Student: How does a binder grip a site where aromatic rings and small hydrophobic patches lie among positively charged arginines? That is the problem posed by this HEPN domain-containing protein from unclassified Roseateles.

The target sequence is: MPVTDKQLKRSAEGLAGEARDEAGRRSAISRVYYAAYHRCLRWERSLPAMSPARTRGGVHRQLIARLQTPDVECDSVLAERSRRLGQLLEDQFRRRVDADYHLQASLSASELDDQLSAAREVFEKCAAPNT

The starting nanobody is: QVQLVESGGGLVQAGGSLRLSCAASGSISNAMTAGWYRQAPGKQRELVAAITPFGFTEYADSVKGRFTLSRDNAKNTVYLQMNSLKPEDTAVYYCNVERERQYWGQGTQVTVSS

In silico complex, binder last:
Amino acid sequence: MPVTDKQLKRSAEGLAGEARDEAGRRSAISRVYYAAYHRCLRWERSLPAMSPARTRGGVHRQLIARLQTPDVECDSVLAERSRRLGQLLEDQFRRRVDADYHLQASLSASELDDQLSAAREVFEKCAAPNT
Amino acid sequence: QVQLVESGGGLVQAGGSLRLSCAASGSISNAMTAGWYRQAPGKQRELVAAITPFGFTEYADSVKGRFTLSRDNAKNTVYLQMNSLKPEDTAVYYCNVERERQYWGQGTQVTVSS
């Protein structure tokens, strides 16, 4: 893999710091989401069992659904962390969809800050010890 | 709206190869997640392969080493190279692109005879 999720996060944070207009903020929102997505995907591989959740969506919606419905083999700490990660990723996914595709809508000034805060929590929770 | 057109399916002998193509219309870019899913009769649709904007690929365990997903950005097309085909690969194969919502093709039949 030529790039890591941590490198994606650093790159996305750089774009956010350089943003000077709404187009720049939208680009940063999108890149921040993908960093968080790939971090969650890697974290999920450390779980004792894959969530049984299924959805008709693609890989983004499937990961969110799996995180929100952790397998019964996850203890209460892992299960709660998984649900929180799923909620954070779902919120970021919706902001990414707005940023990438809802060009007629105006994004609020806080959307980028909220996206960055959510991704920071994703990375912190994914790095936390499992015991 | 995005329309997805799959091609390249058909009947092939076990051990053979096929290349599936998914051509997209409309406003699609290499920044989108795209992939292939399959559904055999009586089974749920399952992921075969997906690619995200930074070139990350995901494969089902059952196809790793045999199938290769690629993207031609100039043609707005996603390919699935399927080698060493097995009867268990028999299914309808669906292209998927995620933009503001999920877009699916109509599917292309792949039949692998023993």
């Amino acid at each position: 893999m030529p790039v890591t999720d941590k490198q994606l996060k650093r790159s996305a944070e750089g774009l956010a710091g350089e943003a000077r207009d709404e187009a720049g903020r939208r680009s940063a929102i999108s890149r921040v989401y993908y960093a968080a997505y790939h971090r969650c995907l890697r974290w999920e591989r450390s779980l004792p069992a894959m969530s049984p959740a299924r959805t008709r969506g693609g890989v983004h919606r499937q990961l969110i659904a799996r995180l929100q419905t952790p397998d019964v083999e996850c203890d209460s700490v892992l299960a709660e962390r998984s649900r929180r990660l799923g909620q954070l990723l779902e919120d970021q996914f919706r902001r990414r969809v707005d940023a990438d595709y809802h060009l007629q809508a105006s994004l609020s000034a806080s959307e980028l800050d909220d996206q960055l805060s959510a991704a920071r929590e994703v990375f912190e929770k994914c790095a936390a010890p499992n015991t | 709206q995005v329309q997805l057109v799959e091609s390249g399916g058909g009947l092939v002998q076990a051990g053979g190869s096929l290349r599936l193509s998914c051509a997209a219309s409309g406003s699609i870019s290499n920044a989108m997640t795209a992939g292939w899913y399959r559904q055999a009769p009586g089974k749920q649709r399952e992921l075969v392969a997906a690619i995200t904007p930074f070139g990350f690929t995901e494969y089902a365990d059952s196809v790793k080493g045999r199938f290769t997903l690629s993207r031609d950005n100039a043609k707005n097309t996603v390919y699935l190279q399927m080698n060493s085909l097995k009867p268990e690969d028999t299914a309808v194969y669906y292209c998927n692109v995620e933009r503001e919502r999920q877009y699916w093709g109509q599917g292309t039949q792949v039949t692998v005879s023993s």

Tutor: It has to cover the nonpolar surfaces while leaving polar groups with partners or access to water. Every structure and outcome here is a computational prediction, and none is a laboratory measurement. Residues are numbered sequentially along each chain, without an antibody numbering scheme.

Student: The first step makes the binder mutations Ala31Ile and Glu58Gln. What happens?

Tutor: Computed binding goes up. In CDR2, Gln58 keeps the glutamate's hydrogen bond to target Tyr37 and its contact with Leu41, and also reaches Val59. A neutral amide may suit those hydrophobic neighbours better than a charge. In CDR1, Ala31 only grazes target Tyr34, whereas Ile31 makes a backbone hydrogen bond to target Tyr101. Either mutation could be responsible, and both enter the working design, against which the next step is judged.

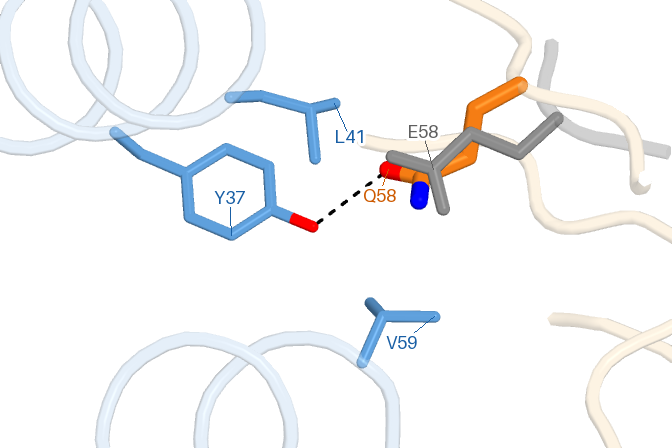
Glu58Gln, with the old side chain in gray, the new one in orange, and target Tyr37, Leu41 and Val59 in blue. Here and below, any dashes link polar atoms that lie close in one sampled model; the text goes by what most predictions agree on, which may be fewer bonds.

Student: What about Asn30Ser and Gln102Asp?

Tutor: This variant is far more likely to bind, by the model, and both mutations are kept. In CDR3, Asp102 still rests against target Gly57 and hydrogen-bonds to the Gly58 backbone, but adds a salt bridge to Arg61 that glutamine cannot make. That is the likelier cause, since binder position 30 has no steady contact before or after.

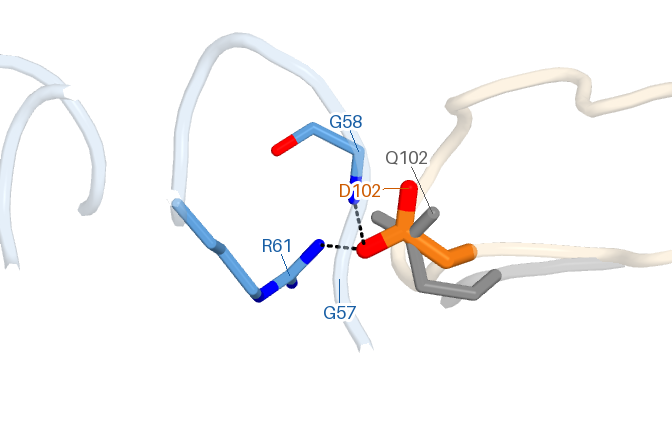
Gln102Asp beside target Gly57, Gly58 and Arg61.

Student: And Met32Phe with Arg99Leu?

Tutor: The pair is predicted to be harmless, with no real gain. Binder position 32 only brushes target Tyr101 with either side chain, and Leu99 in CDR3 lies against that ring as arginine does. The working design stays as it is.

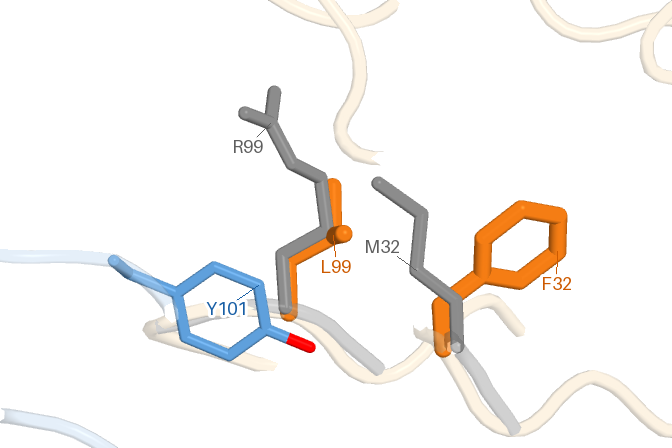
Arg99Leu and Met32Phe with target Tyr101.

Student: How do Thr52Asp, Pro53Ser and Arg99Met fare?

Tutor: Together they are predicted to be helpful, and all are carried forward. In CDR2, Thr52 touches and hydrogen-bonds to target His38, while Asp52 does both with target Tyr34. Ser53 gives up the proline's contact with that tyrosine. Met99 stays against target Tyr101 and adds a backbone hydrogen bond to Arg61. Meanwhile binder Met32 gains contact with target His60 as binder Thr33 loses it. With so much shifting, no single mutation earns the credit.

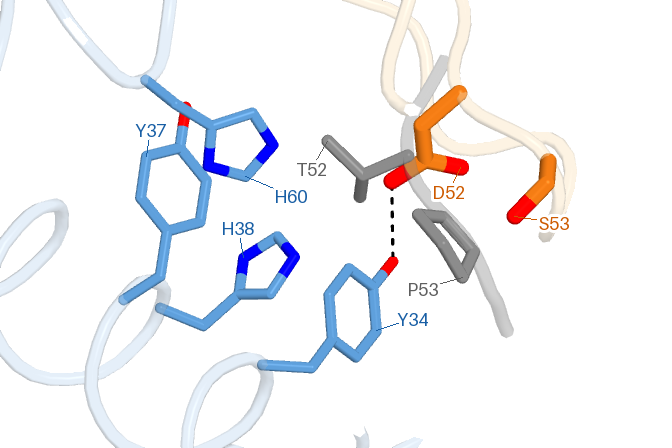
Thr52Asp and Pro53Ser with target Tyr34, Tyr37, His38 and His60.

Student: What comes of Ala34Met, Phe54Thr and Met99Val?

Tutor: Computed binding goes up, so these join the working design. In CDR2, the smaller Thr54 keeps target Tyr34 but touches Leu8 in place of Arg31. Binder Ser53 now hydrogen-bonds to that arginine, perhaps because the phenyl ring is out of the way. Val99 retains target Tyr101 without the backbone bond to Arg61, and binder position 34 has no stable target contact in either form. Their separate contributions are unknown.

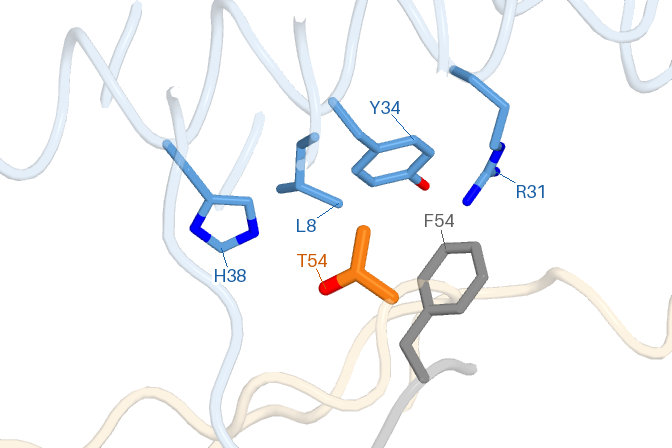
Phe54Thr among target Leu8, Arg31, Tyr34 and His38.

Student: The next step has Asp52Asn, Phe56Ile and Gln58Glu. What is the result?

Tutor: Computed binding goes down sharply, and the mutations are dropped. The variant cannot be placed reliably, so only the old contacts guide us. By now Asp52 lies against target Tyr34 and hydrogen-bonds to His38, which binder Phe56 also touches. Removing the charge and the ring may disturb that cluster, while Glu58 would return a charge beside target Leu41 and Val59.

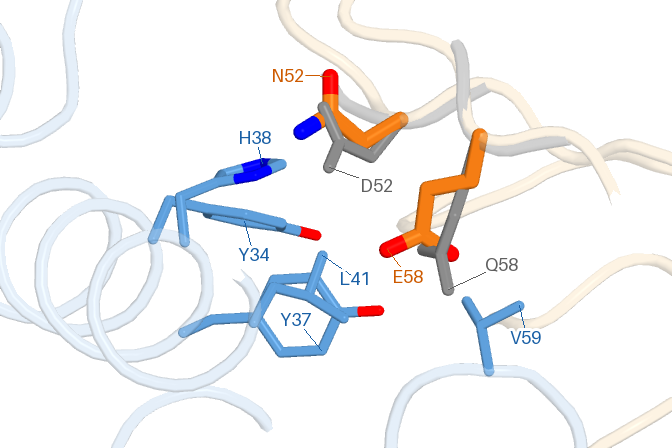
Gln58Glu and Asp52Asn, laid onto the earlier design's pose, with target Tyr34, Tyr37, His38, Leu41 and Val59.

Student: What about Asp52Glu, Ser53Asp and Phe56Tyr?

Tutor: They are predicted to be very harmful and are not kept. No trustworthy arrangement emerges. A longer acid and an added hydroxyl might spoil the fit around target His38, and adjacent acids in the binder loop might repel each other, but that is conjecture.

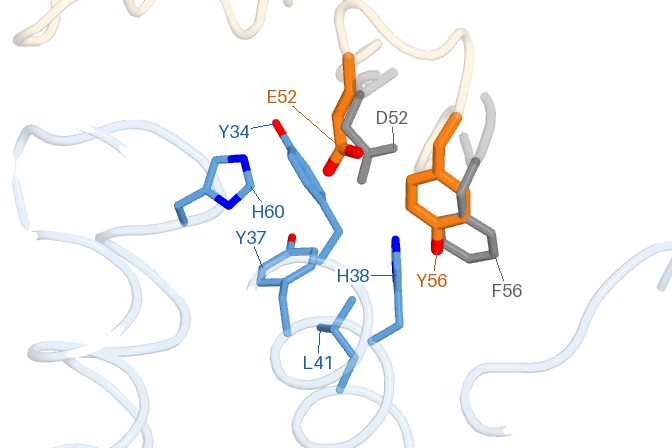
Asp52Glu and Phe56Tyr with target Tyr34, Tyr37, His38, Leu41 and His60.

Student: And Ser53Leu with Thr54Leu?

Tutor: By the model, this design is much less likely to bind, so it is set aside. Leu53 leans on target Tyr34, giving up the serine's hydrogen bond to Arg31. Leu54 keeps target Tyr34 but trades Leu8 for Arg31. The arginine thus gets a bulky hydrocarbon neighbour and loses a polar partner, a plausible cost. Binder Ser29 and Ile31 also lose contacts.

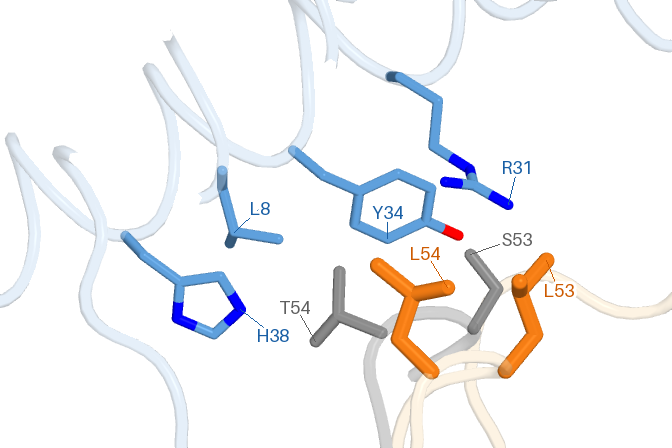
Thr54Leu and Ser53Leu with target Leu8, Arg31, Tyr34 and His38.

Student: How do Ser29Gly, Ser53Glu and Phe56His turn out?

Tutor: Computed binding goes far down, leaving the working design unchanged. There, Ser29 in CDR1 touches target Tyr101, Ser53 bonds to target Arg31, and Phe56 meets target His38. Glutamate may be too long and histidine too polar, though the variant's placement is too uncertain to tell.

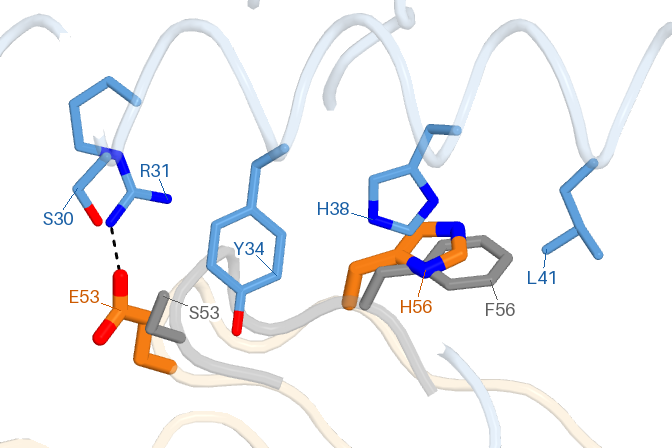
Ser53Glu and Phe56His with target Ser30, Arg31, Tyr34, His38 and Leu41.

Student: What do Ala50His, Ser53Asp and Arg101Ala do?

Tutor: They make the nanobody far less likely to bind, by the model, and are discarded. There is no dependable pose to inspect. Ala50 in CDR2 sits against target Val59, where histidine may not fit. However, the step also replaces the serine that bonds to target Arg31 and a CDR3 arginine that skims target Arg61, so the cause stays open.

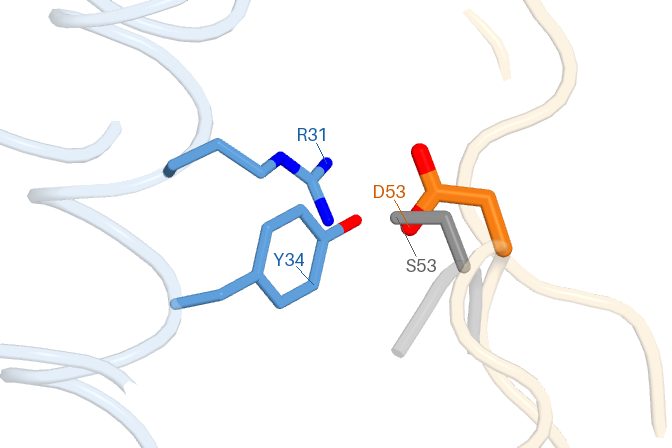
Ser53Asp, laid onto the earlier design's pose, with target Arg31 and Tyr34.

Student: Suppose Ser53Asp comes with Gln58Tyr and Val99Leu?

Tutor: That combination is predicted to be strongly harmful and is not adopted. Asp53 turns the hydrogen bond with target Arg31 into a salt bridge, and Leu99 keeps target Tyr101. Tyr58 spreads across target Tyr37, His38, Leu41 and Val59 but lacks the glutamine's hydrogen bond. Its bulk may displace neighbours, since binder Ala50 loses target Val59 and binder Thr54 loses target Tyr34. A new salt bridge does not guarantee a better interface.

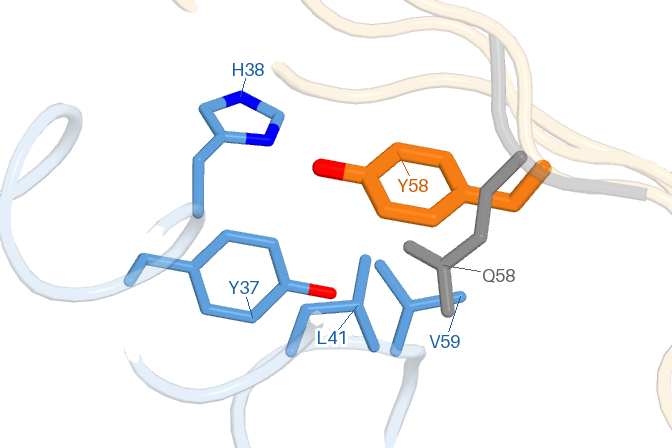
Gln58Tyr with target Tyr37, His38, Leu41 and Val59.

Student: What about Glu100Gly and Asp102Tyr in CDR3?

Tutor: Computed binding goes down steeply, and neither is retained. The modelled complex is unreliable, but tyrosine cannot replace the aspartate's salt bridge to target Arg61. Glu100 has only glancing contacts, including target Val97 and Tyr101, although glycine there could also loosen the loop.

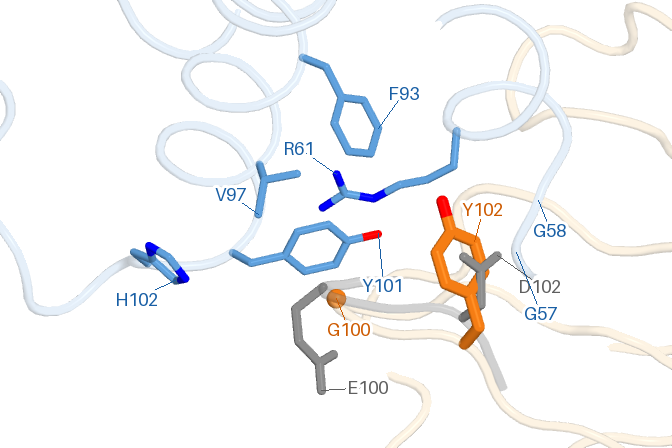
Asp102Tyr and Glu100Gly with target Gly57, Gly58, Arg61, Phe93, Val97, Tyr101 and His102.

Student: And Thr54Ile with Glu98Gly?

Tutor: The pair is predicted to do substantial harm, so the working design stands. Ile54 keeps target Leu8 and Tyr34 and adds Arg31, while binder Ser53 loses its bond to that arginine. In CDR3, Glu98 lies against target His60 and forms a salt bridge with Arg96; glycine does neither and scarcely reaches Tyr101. Either lost polar interaction could outweigh the extra packing.

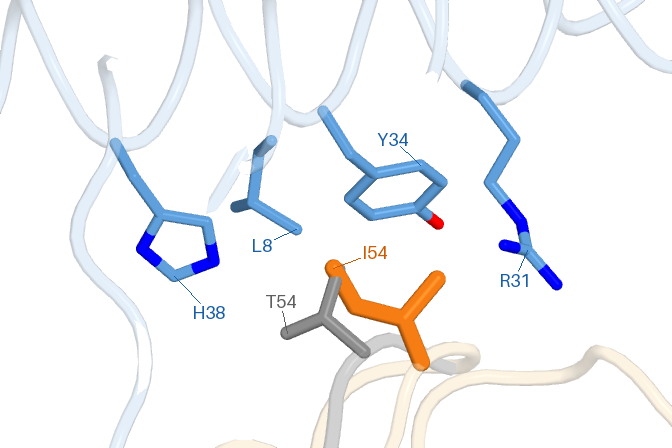
Thr54Ile with target Leu8, Arg31, Tyr34 and His38.

Student: What follows from Phe56Gln and Gln58Thr?

Tutor: The variant is much less likely to bind, by the model, and is left behind without a credible bound structure. Gln56 removes the ring that meets target His38. Thr58 may be too short to bond with target Tyr37 while touching Leu41 and Val59, as glutamine does.

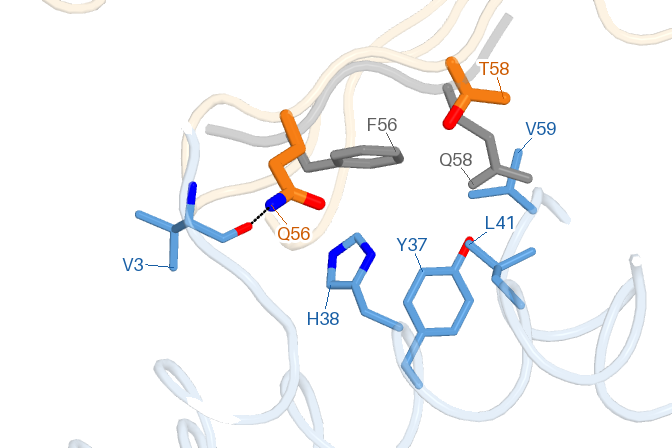
Gln58Thr and Phe56Gln with target Val3, Tyr37, His38, Leu41 and Val59.

Student: How about Ile31Ser, Ser53Gly and Asp102Thr?

Tutor: Computed binding goes down a long way, and these are not kept. Ser31 exchanges the isoleucine's packing against target Asp100 and Tyr101 for a hydrogen bond to Asp100 and backbone bonds to Tyr34 and Arg96. Gly53 loses the bond to target Arg31. Thr102 holds target Gly57 and Gly58 but loses the Arg61 salt bridge. The new bonds apparently cannot make up for the losses at those arginines.

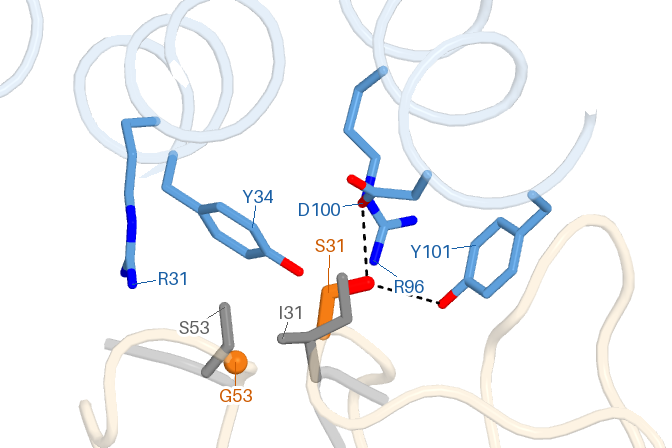
Ile31Ser and Ser53Gly with target Arg31, Tyr34, Arg96, Asp100 and Tyr101.

Student: Which design is best overall?

Tutor: The working design carrying Asn30Ser, Ala31Ile, Ala34Met, Thr52Asp, Pro53Ser, Phe54Thr, Glu58Gln, Arg99Val and Gln102Asp. By the model, it is far more likely to bind than the starting nanobody, and its interface is confidently predicted.

Its sequence is: QVQLVESGGGLVQAGGSLRLSCAASGSISSIMTMGWYRQAPGKQRELVAAIDSTGFTQYADSVKGRFTLSRDNAKNTVYLQMNSLKPEDTAVYYCNVEVERDYWGQGTQVTVSS

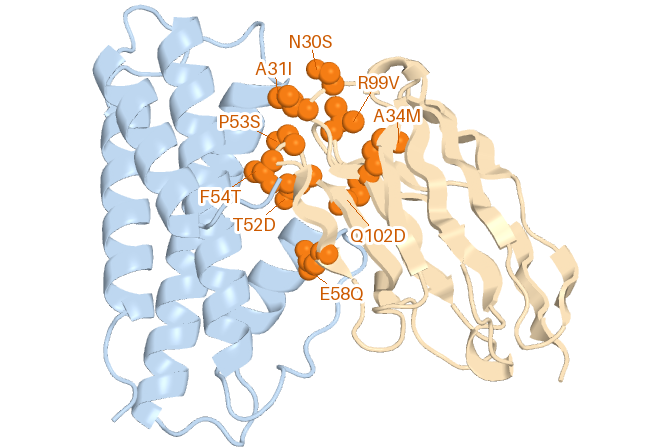
The whole final complex, with the target in pale blue, the binder in pale orange, and side chains that differ from the start as orange spheres.

Student: So what does this target want from a binder?

Tutor: The predictions favor CDR3 acids facing arginines: binder Asp102 with target Arg61, and binder Glu98 with target Arg96. In CDR2, they favor Asp52 and Phe56 around target His38, a small polar Ser53 for target Arg31, a compact Thr54 beside target Leu8 and Tyr34, and a neutral Gln58 bonding to target Tyr37.

Binder Tyr37, Leu47 and Ala50 surround target Val59, and binder Thr33 bonds to target His60. Target Tyr101 is covered by binder Ser29, Ile31 and Val99, with position 99 keeping that contact through several different side chains.

Because the mutations come in groups, these individual preferences are inferences. Within that limit, the predictions favor preserving the CDR3 salt bridges and the phenyl ring at binder position 56, avoiding extra bulk at 50, 53, 54 and 58, and not trading a well-placed polar bond for more packing.